The target is the lipopolysaccharide export system protein LptA from Corallincola.

Target sequence: MNLKNRFTFSLVGLLLTTSASLSAVESDFNKEVRVDAKRQSIDIQKGIISFFDDVTVNQGTLQIFADTLQVEQSAGAGKEVLIAVGKPAKFSQVLESGQKMHAEAAEIRYRLADNTIQLTGAAVLTQQDSVVKGETIHYDIAKQKMVAESGTDKDDRVTTIFLPEQLQQQLGESKE

Starting minibinder sequence: DRIKEAMEDFLSRLRSGNYKLSDEEIEEIEYAFNNMKKSPSISWASLLYIDAIMQLFRGKFGDLEEDFRERLSQ

Predicted complex (target, then binder):
Amino acid sequence: MNLKNRFTFSLVGLLLTTSASLSAVESDFNKEVRVDAKRQSIDIQKGIISFFDDVTVNQGTLQIFADTLQVEQSAGAGKEVLIAVGKPAKFSQVLESGQKMHAEAAEIRYRLADNTIQLTGAAVLTQQDSVVKGETIHYDIAKQKMVAESGTDKDDRVTTIFLPEQLQQQLGESKE
Amino acid sequence: DRIKEAMEDFLSRLRSGNYKLSDEEIEEIEYAFNNMKKSPSISWASLLYIDAIMQLFRGKFGDLEEDFRERLSQ
């Protein structure tokens, strides 16, 4: 039986221990990674995998959507960088704190070793009820620390937006 | 490291087996696996890379691919 997606890649979760009865929450990086694309190429000597056309990555709560995706090992194994390009490229995840985060940009670079993302080109980071916009946003997912920068034009600014309805609910009556 | 042990077993059996791989193909696979083994731990992106290599040479490994995947899922 032939799959509709010719270049579907599934990776079985390699570190799963199902016999543990602990109530610990497993992180996304321990879960199966699935990449779906129309085409794939690999350059073994350069350590580059490229995925093309309507690319999706799923690993637990982590999701990436892009027009193209590259996985690069050129900086060395264990220092892989995922480079997602789209109009926009999108990245989302439920953080260990339980907060949902969503990121959009023309280019998203995800550094696995550092668990950091760099958003470039009309960057938007949404976390909980706030939105931060800039030309470039650097976000450390593990430390939940962010630096945003505007473009180089005089009128470019970093913009932070709070949702008024959500903020009013948080400042209003608290439930007991 | 269980993943590195599985990779070492794969490479040993790849070299000692009589698979339909050219010497150049074997050398490329060995280069990639040995480079990844130099990392302190094997990232999931490296596992994607291993999967892509196995798919590129699908049909040339006999049972090695299935055995490797089984060792990783234990």

All structures and binding outcomes here are computed predictions, and none has been measured in an experiment.

## Step 1

What would you expect from mutating Asn35 to Arg and Tyr49 to Phe in the starting binder?

Result: Expect stronger binding, probably. Phe49 gives up the tyrosine's hydrogen bond to the target's Ile44 backbone and its packing on Ile42 and Ile44. It keeps target Gly47, Ile49 and Gln73 and adds Ile48 and Val71, while binder Arg35 only grazes the surface. A plain ring may suit this largely nonpolar patch, though either mutation could be responsible. This design becomes the reference, the best so far, on which further mutations are made.

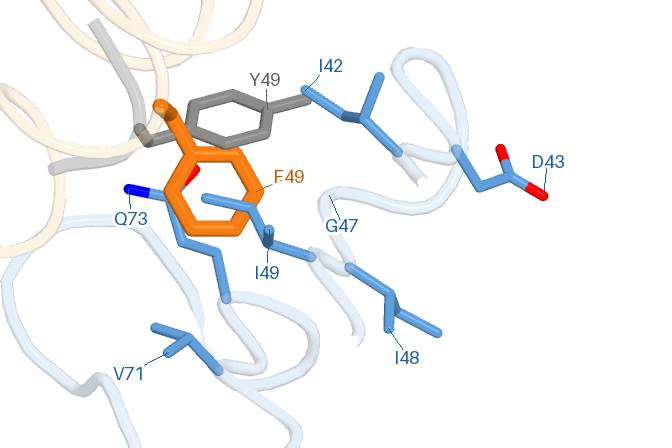
Binder Tyr49 to Phe, with the old side chain gray, the new one orange, and target residues including Ile42, Ile49 and Val71 blue. Only one of the repeated predictions is pictured each time, with dashes for its possible hydrogen bonds; only those that persist from model to model count as bonds in the text.

## Step 2

Briefly: what do binder Ser46 to Asp and Asp51 to Asn do to predicted binding?

Result: They impair it. Ser46 hydrogen bonds to target Gln73 and Glu80. Asp46 keeps the first bond but puts a negative charge beside the glutamate, a likely source of repulsion. Asn51 loses the contact with target Phe9, and the binder shifts position. The reference stands.

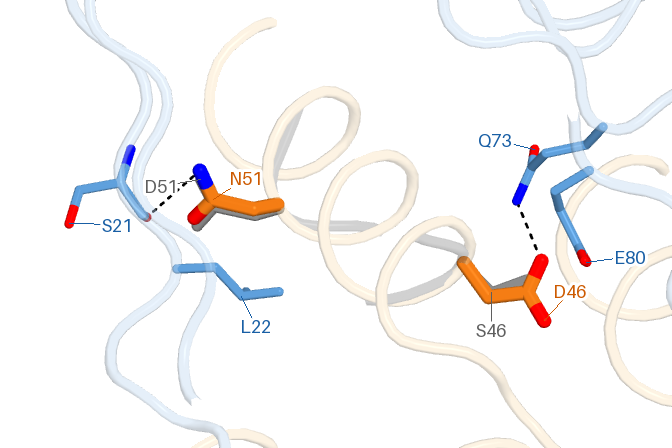
Overlay of binder Ser46 to Asp and Asp51 to Asn, with target Ser21, Leu22, Gln73 and Glu80.

## Step 3

Will the target be bound less tightly after binder Ala45 to Lys and Phe57 to Tyr?

Result: Yes, far less tightly, by prediction. In the reference, Ala45 rests against target Glu80 and Phe57 against target Ile44. The variant cannot be placed reliably, so its contacts are unknown. Lysine might seem a good partner for glutamate, but it may be too long for this space. Neither mutation is kept.

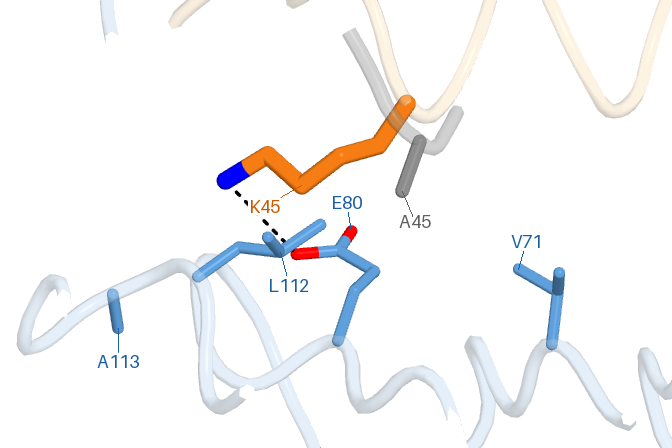
Binder Ala45 to Lys, with target Val71, Glu80, Leu112 and Ala113.

## Step 4

What would you expect if Ala32 to Pro and Phe49 to Ala were applied to the binder?

Result: Expect much weaker binding, likely. No dependable complex emerges. Alanine removes the ring that lies across target Gly47, Ile48, Ile49, Val71 and Gln73, while proline may distort the binder's second helix near target Ile44. Either could do the damage, and both are discarded.

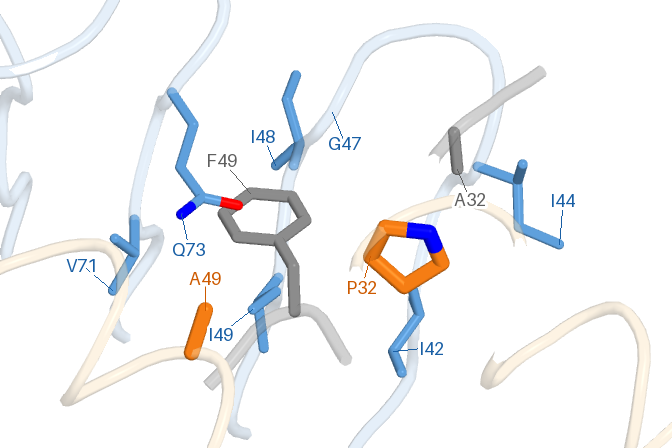
Binder Phe49 to Ala and Ala32 to Pro, with target residues including Ile44, Ile49 and Val71.

## Step 5

Briefly: how does modelled binding respond to binder Ala52 to Gly and Leu56 to Lys?

Result: It improves. Both positions lie in the third helix. Ala52 leans on target Phe9, whereas Gly52 lightly brushes target Gln40, Ile42 and Ile49. Lys56 settles against target Ile42, which Leu56 hardly reaches. Glycine may let the helix approach more closely, and lysine's long carbon chain can cover a nonpolar neighbor. Both enter the reference.

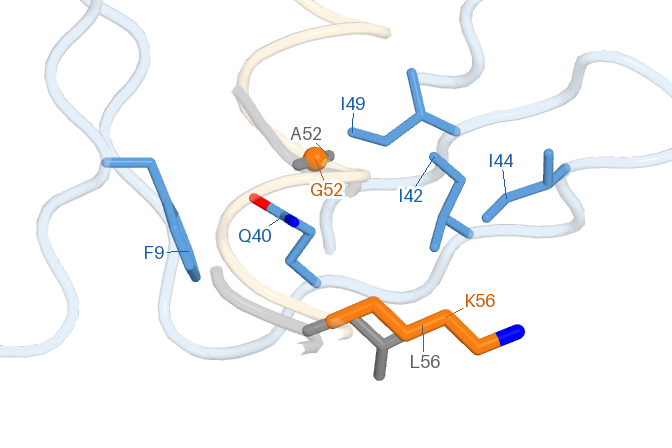
Binder Ala52 to Gly and Leu56 to Lys, with target Phe9, Gln40, Ile42, Ile44 and Ile49.

## Step 6

Will the binder hold the target less tightly after Phe49 to Thr and Asp51 to Val?

Result: Yes, binding is predicted to be far weaker, with no trustworthy arrangement of the two chains. Asp51 has no lasting target contact in the reference, while Phe49 nestles among target Ile42, Gly47, Ile48, Ile49 and Gln73. Replacing that ring with a small polar side chain is the likelier cause. The reference stays.

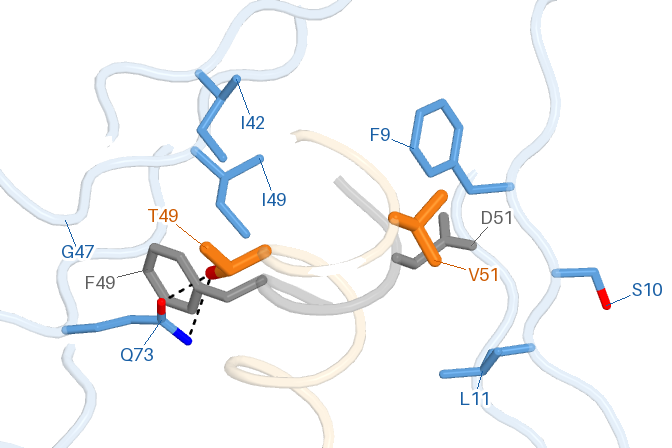
Binder Phe49 to Thr and Asp51 to Val, with target residues including Phe9, Ile42 and Ile49.

## Step 7

What would you expect from a binder carrying Lys56 to Trp and Leu72 to Ile?

Result: Expect weaker binding, likely. Trp56 meets target Ile42 just as lysine does, so its bulk adds no partner. Position 72, in the fourth helix, has no steady contact either way. Binder Met36 and Ser39 lose interactions with target Ala77, but the contacts at the mutated sites do not explain why. Both mutations are dropped.

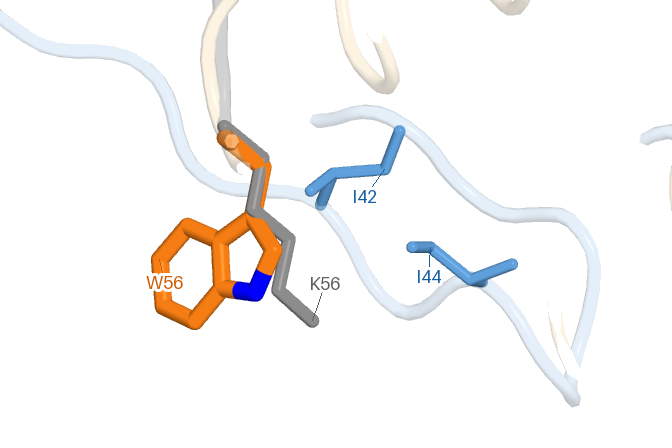
Binder Lys56 to Trp, with target Ile42 and Ile44.

## Step 8

Briefly: what is the predicted effect of binder Ser43 to Arg and Ser73 to Ala?

Result: They impair binding. Ser43, in a loop, hydrogen bonds to target Glu80. Despite its opposite charge, Arg43 loses that bond and lies against target Gly78. Binder Ser46 also loses its bond to target Gln73. Binder position 73 stays off the interface, so the disrupted bonds probably matter more. The reference is unchanged.

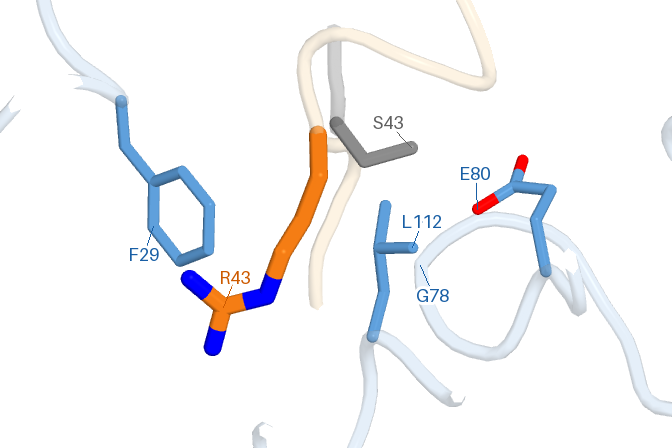
Binder Ser43 to Arg, with target Phe29, Gly78, Glu80 and Leu112.

## Step 9

Will the target be bound less tightly after binder Ser39 to Ala, Leu48 to Ile, Met54 to Leu and Gln55 to Asn?

Result: No, more tightly, as modelled. Binder Ile48 keeps target Val33 and Val35 and adds Phe51. Asn55 hydrogen bonds to target Gln40, which Gln55 only skims, and binder Trp44 gains target Tyr110. Ala39 still touches target Ala77 but loses a bond to its backbone, and position 54 makes no steady contact. A better fit along the third helix plausibly outweighs that loss, though no mutation is tested alone. All four carry forward.

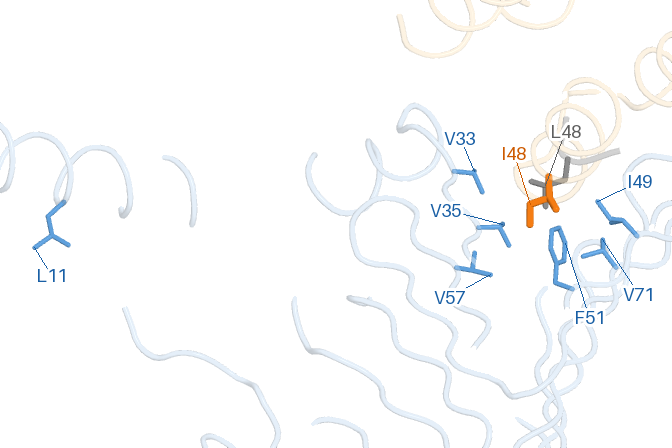
Binder Leu48 to Ile, with target residues including Val33, Val35 and Phe51.

## Step 10

What would you expect if the binder received Met36 to Asn and Ala39 to Ser?

Result: Expect much weaker binding, probably. Met36 presses against target Gln73, whereas Asn36 hydrogen bonds to it and touches target Ala77. Ser39 stays against Ala77, and binder Trp44 gains a bond to target Gln59. These contacts do not explain the decline. Since earlier references carry Ser39, suspicion falls on losing methionine's nonpolar bulk. Neither mutation is retained.

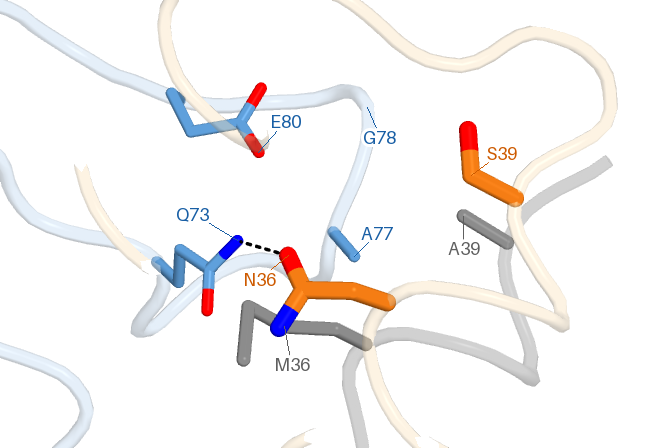
Binder Met36 to Asn and Ala39 to Ser, with target Gln73, Ala77, Gly78 and Glu80.

## Step 11

Briefly: what do binder Arg35 to Tyr and Ala45 to Ser mean for computed binding?

Result: They greatly impair it. Arg35 now hydrogen bonds to target Gln73 and the Ile44 backbone, while Tyr35 bonds to the backbone of target Gln73 and Gly76. Ser45 gains a bond to target Glu80 but leaves Leu112. The binder shifts, parting its Tyr31 from target Gln45 and its Trp44 from target Tyr110. The new bonds apparently cannot repay these losses, and the reference holds.

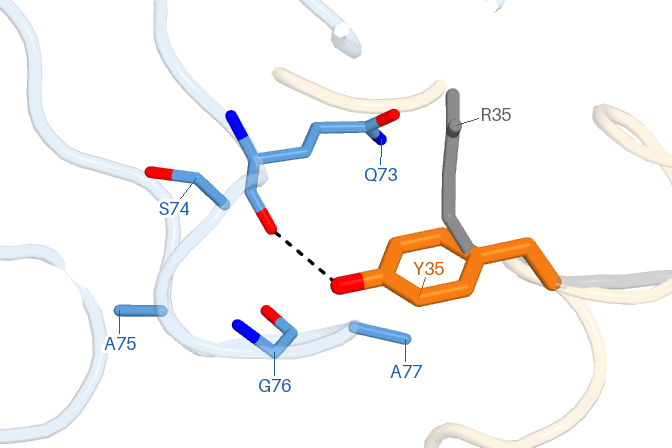
Overlay of binder Arg35 to Tyr, with target Gln73 through Ala77.

## Step 12

Will the target be held less tightly after binder Arg35 to Glu, Ile48 to Leu, Phe49 to Leu and Lys56 to Ala?

Result: Yes, far less tightly in the prediction. Glu35 lacks arginine's hydrogen bonds, Leu48 loses target Val33 and Phe51, and Ala56 scarcely reaches target Ile42. Leu49 keeps the ring's partners, but the binder moves, again losing packing on target Gln45 and Tyr110. Several losses probably add up, and all four mutations are set aside.

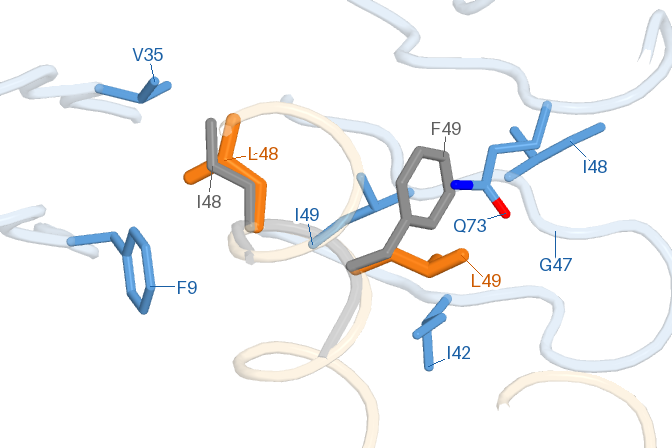
Overlay of binder Phe49 to Leu and Ile48 to Leu, with target residues including Val35, Ile42 and Ile49.

## Step 13

What would you expect if Ala45 to Lys and Phe49 to Tyr were made in the binder?

Result: Expect far weaker binding, likely. The variant finds no convincing position on the target. Tyr49 is accommodated in the starting complex, whereas Lys45 also accompanies the sharp decline in step 3. This suggests that lysine crowds the spot where Ala45 meets target Glu80 and Leu112. The reference remains.

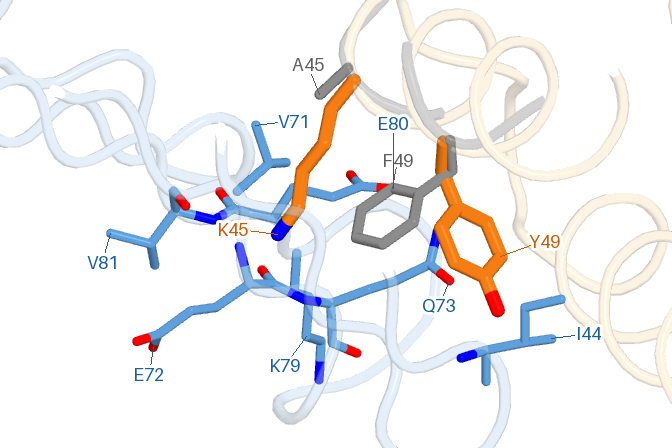
Overlay of binder Phe49 to Tyr and Ala45 to Lys, with target residues including Ile44, Val71 and Glu80.

## Step 14

Briefly: how do binder Met36 to Ser and Gly52 to Leu affect predicted binding?

Result: They impair it severely, leaving no reliable complex to inspect. Serine is probably too short to replace Met36 against target Gln73. Leucine may also collide with target Gln40, Ile42 or Ile49, which already lie close to Gly52. The two effects cannot be separated, and neither mutation is kept.

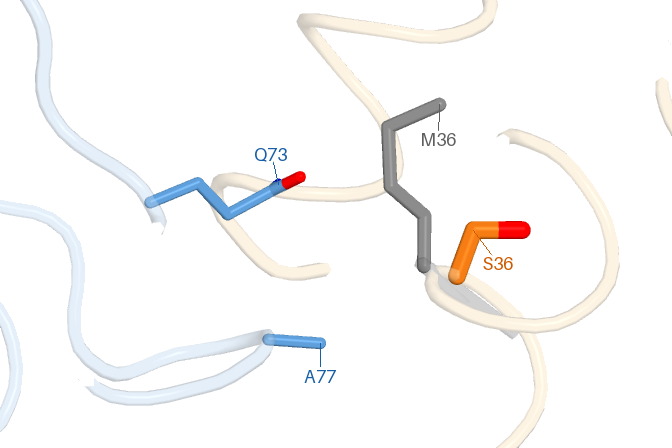
Overlay of binder Met36 to Ser, with target Gln73 and Ala77.

## Step 15

Will the target be bound less tightly after binder Ser43 to His and Leu47 to Thr?

Result: Yes, weaker binding is predicted. His43 rests on target Gly78 and Leu112 but forfeits serine's hydrogen bond to Glu80. Thr47 loses a faint contact with target Val33. As in step 8, a larger residue at position 43 seems a poor trade for that bond. The reference stands.

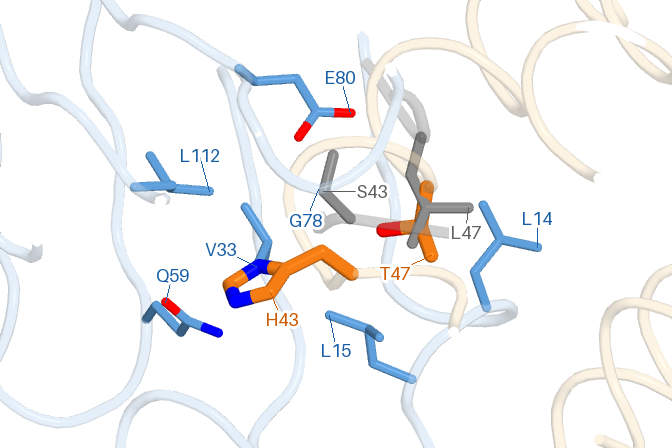
Binder Ser43 to His and Leu47 to Thr, with target residues including Val33, Gly78, Glu80 and Leu112.

## Step 16

What would you expect from the binder mutations Tyr31 to Val and Phe49 to Asn?

Result: Expect much weaker binding, probably. The binder's placement becomes uncertain. Valine removes the ring lying on target Gln45, and asparagine offers a small polar group to the patch around target Ile42 and Ile49. Steps 4 and 6 make position 49 the stronger suspect. Both mutations are rejected.

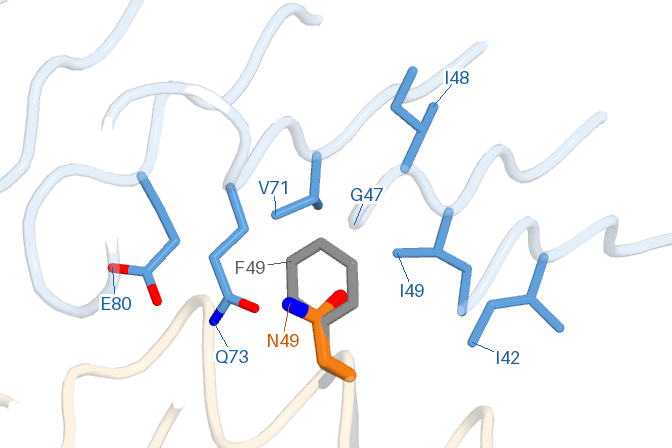
Overlay of binder Phe49 to Asn, with target residues including Ile42, Ile49 and Gln73.

## Step 17

Briefly: what do binder Ala32 to Gly and Ser41 to Arg do to modelled binding?

Result: They improve it. Position 32, in the second helix, only grazes target Ile44 before and after, and loop position 41 has no lasting target contact in either form. The contacts do not explain the gain. Both mutations join the reference.

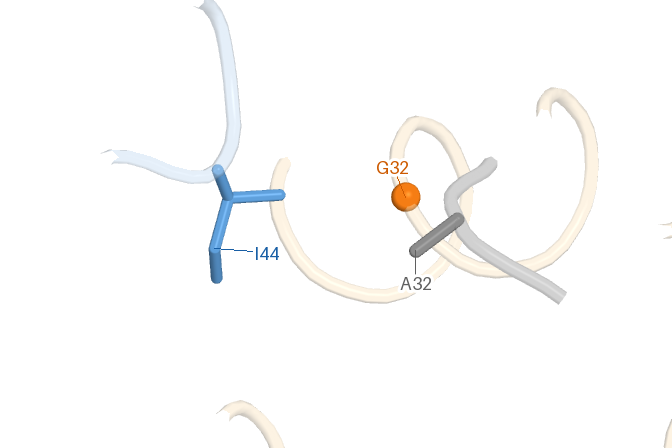
Binder Ala32 to Gly, with target Ile44.

## What the predictions favor

The design from step 17 is the best overall, with a confidently modelled interface and far better predicted binding than the start.

Final sequence: DRIKEAMEDFLSRLRSGNYKLSDEEIEEIEYGFNRMKKAPRISWASLIFIDGILNKFRGKFGDLEEDFRERLSQ

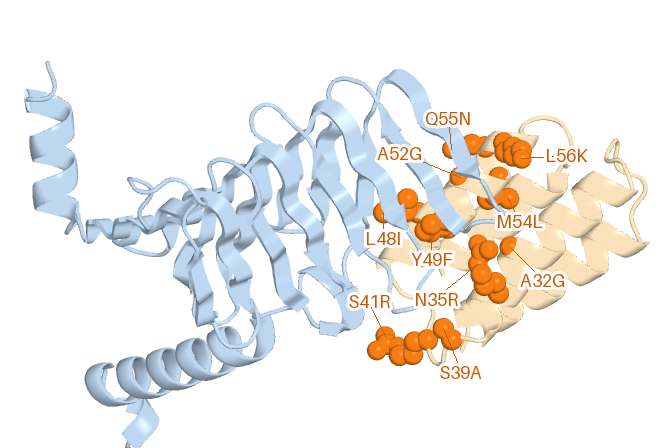
The whole final complex, with the target pale blue, the binder pale orange, and side chains that differ from the start as orange spheres.

Because mutations always come in groups, preferences at single positions are inferences. The predictions favor a nonpolar face on the binder's third helix. Trp44, never mutated, lies among target Phe29, Val33, Gln59, Leu82, Tyr110 and Leu112. Binder Ile48 reaches target Val33, Val35, Ile49 and Phe51, and the Phe49 ring covers target Gly47 through Ile49, Val71 and Gln73. Small residues, Ala45 and Gly52, appear to leave room for this fit. Farther along, Lys56 covers target Ile42, while binder Ile53 and Phe57 meet target Ile44.

Around that face, the predictions favor well-placed hydrogen bonds: Ser43 and Ser46 to target Glu80, Ser46 and Arg35 to target Gln73, Arg35 to the target's Ile44 backbone, and Asn55 to target Gln40. The second helix adds packing through Tyr31 and Met36.

They disfavor binders with small or polar replacements for Phe49, lysine at 45, leucine at 52, short polar residues at 36, bulky residues at 43, or a negative charge at 46 beside target Glu80. They also weigh against trading existing packing for a new hydrogen bond.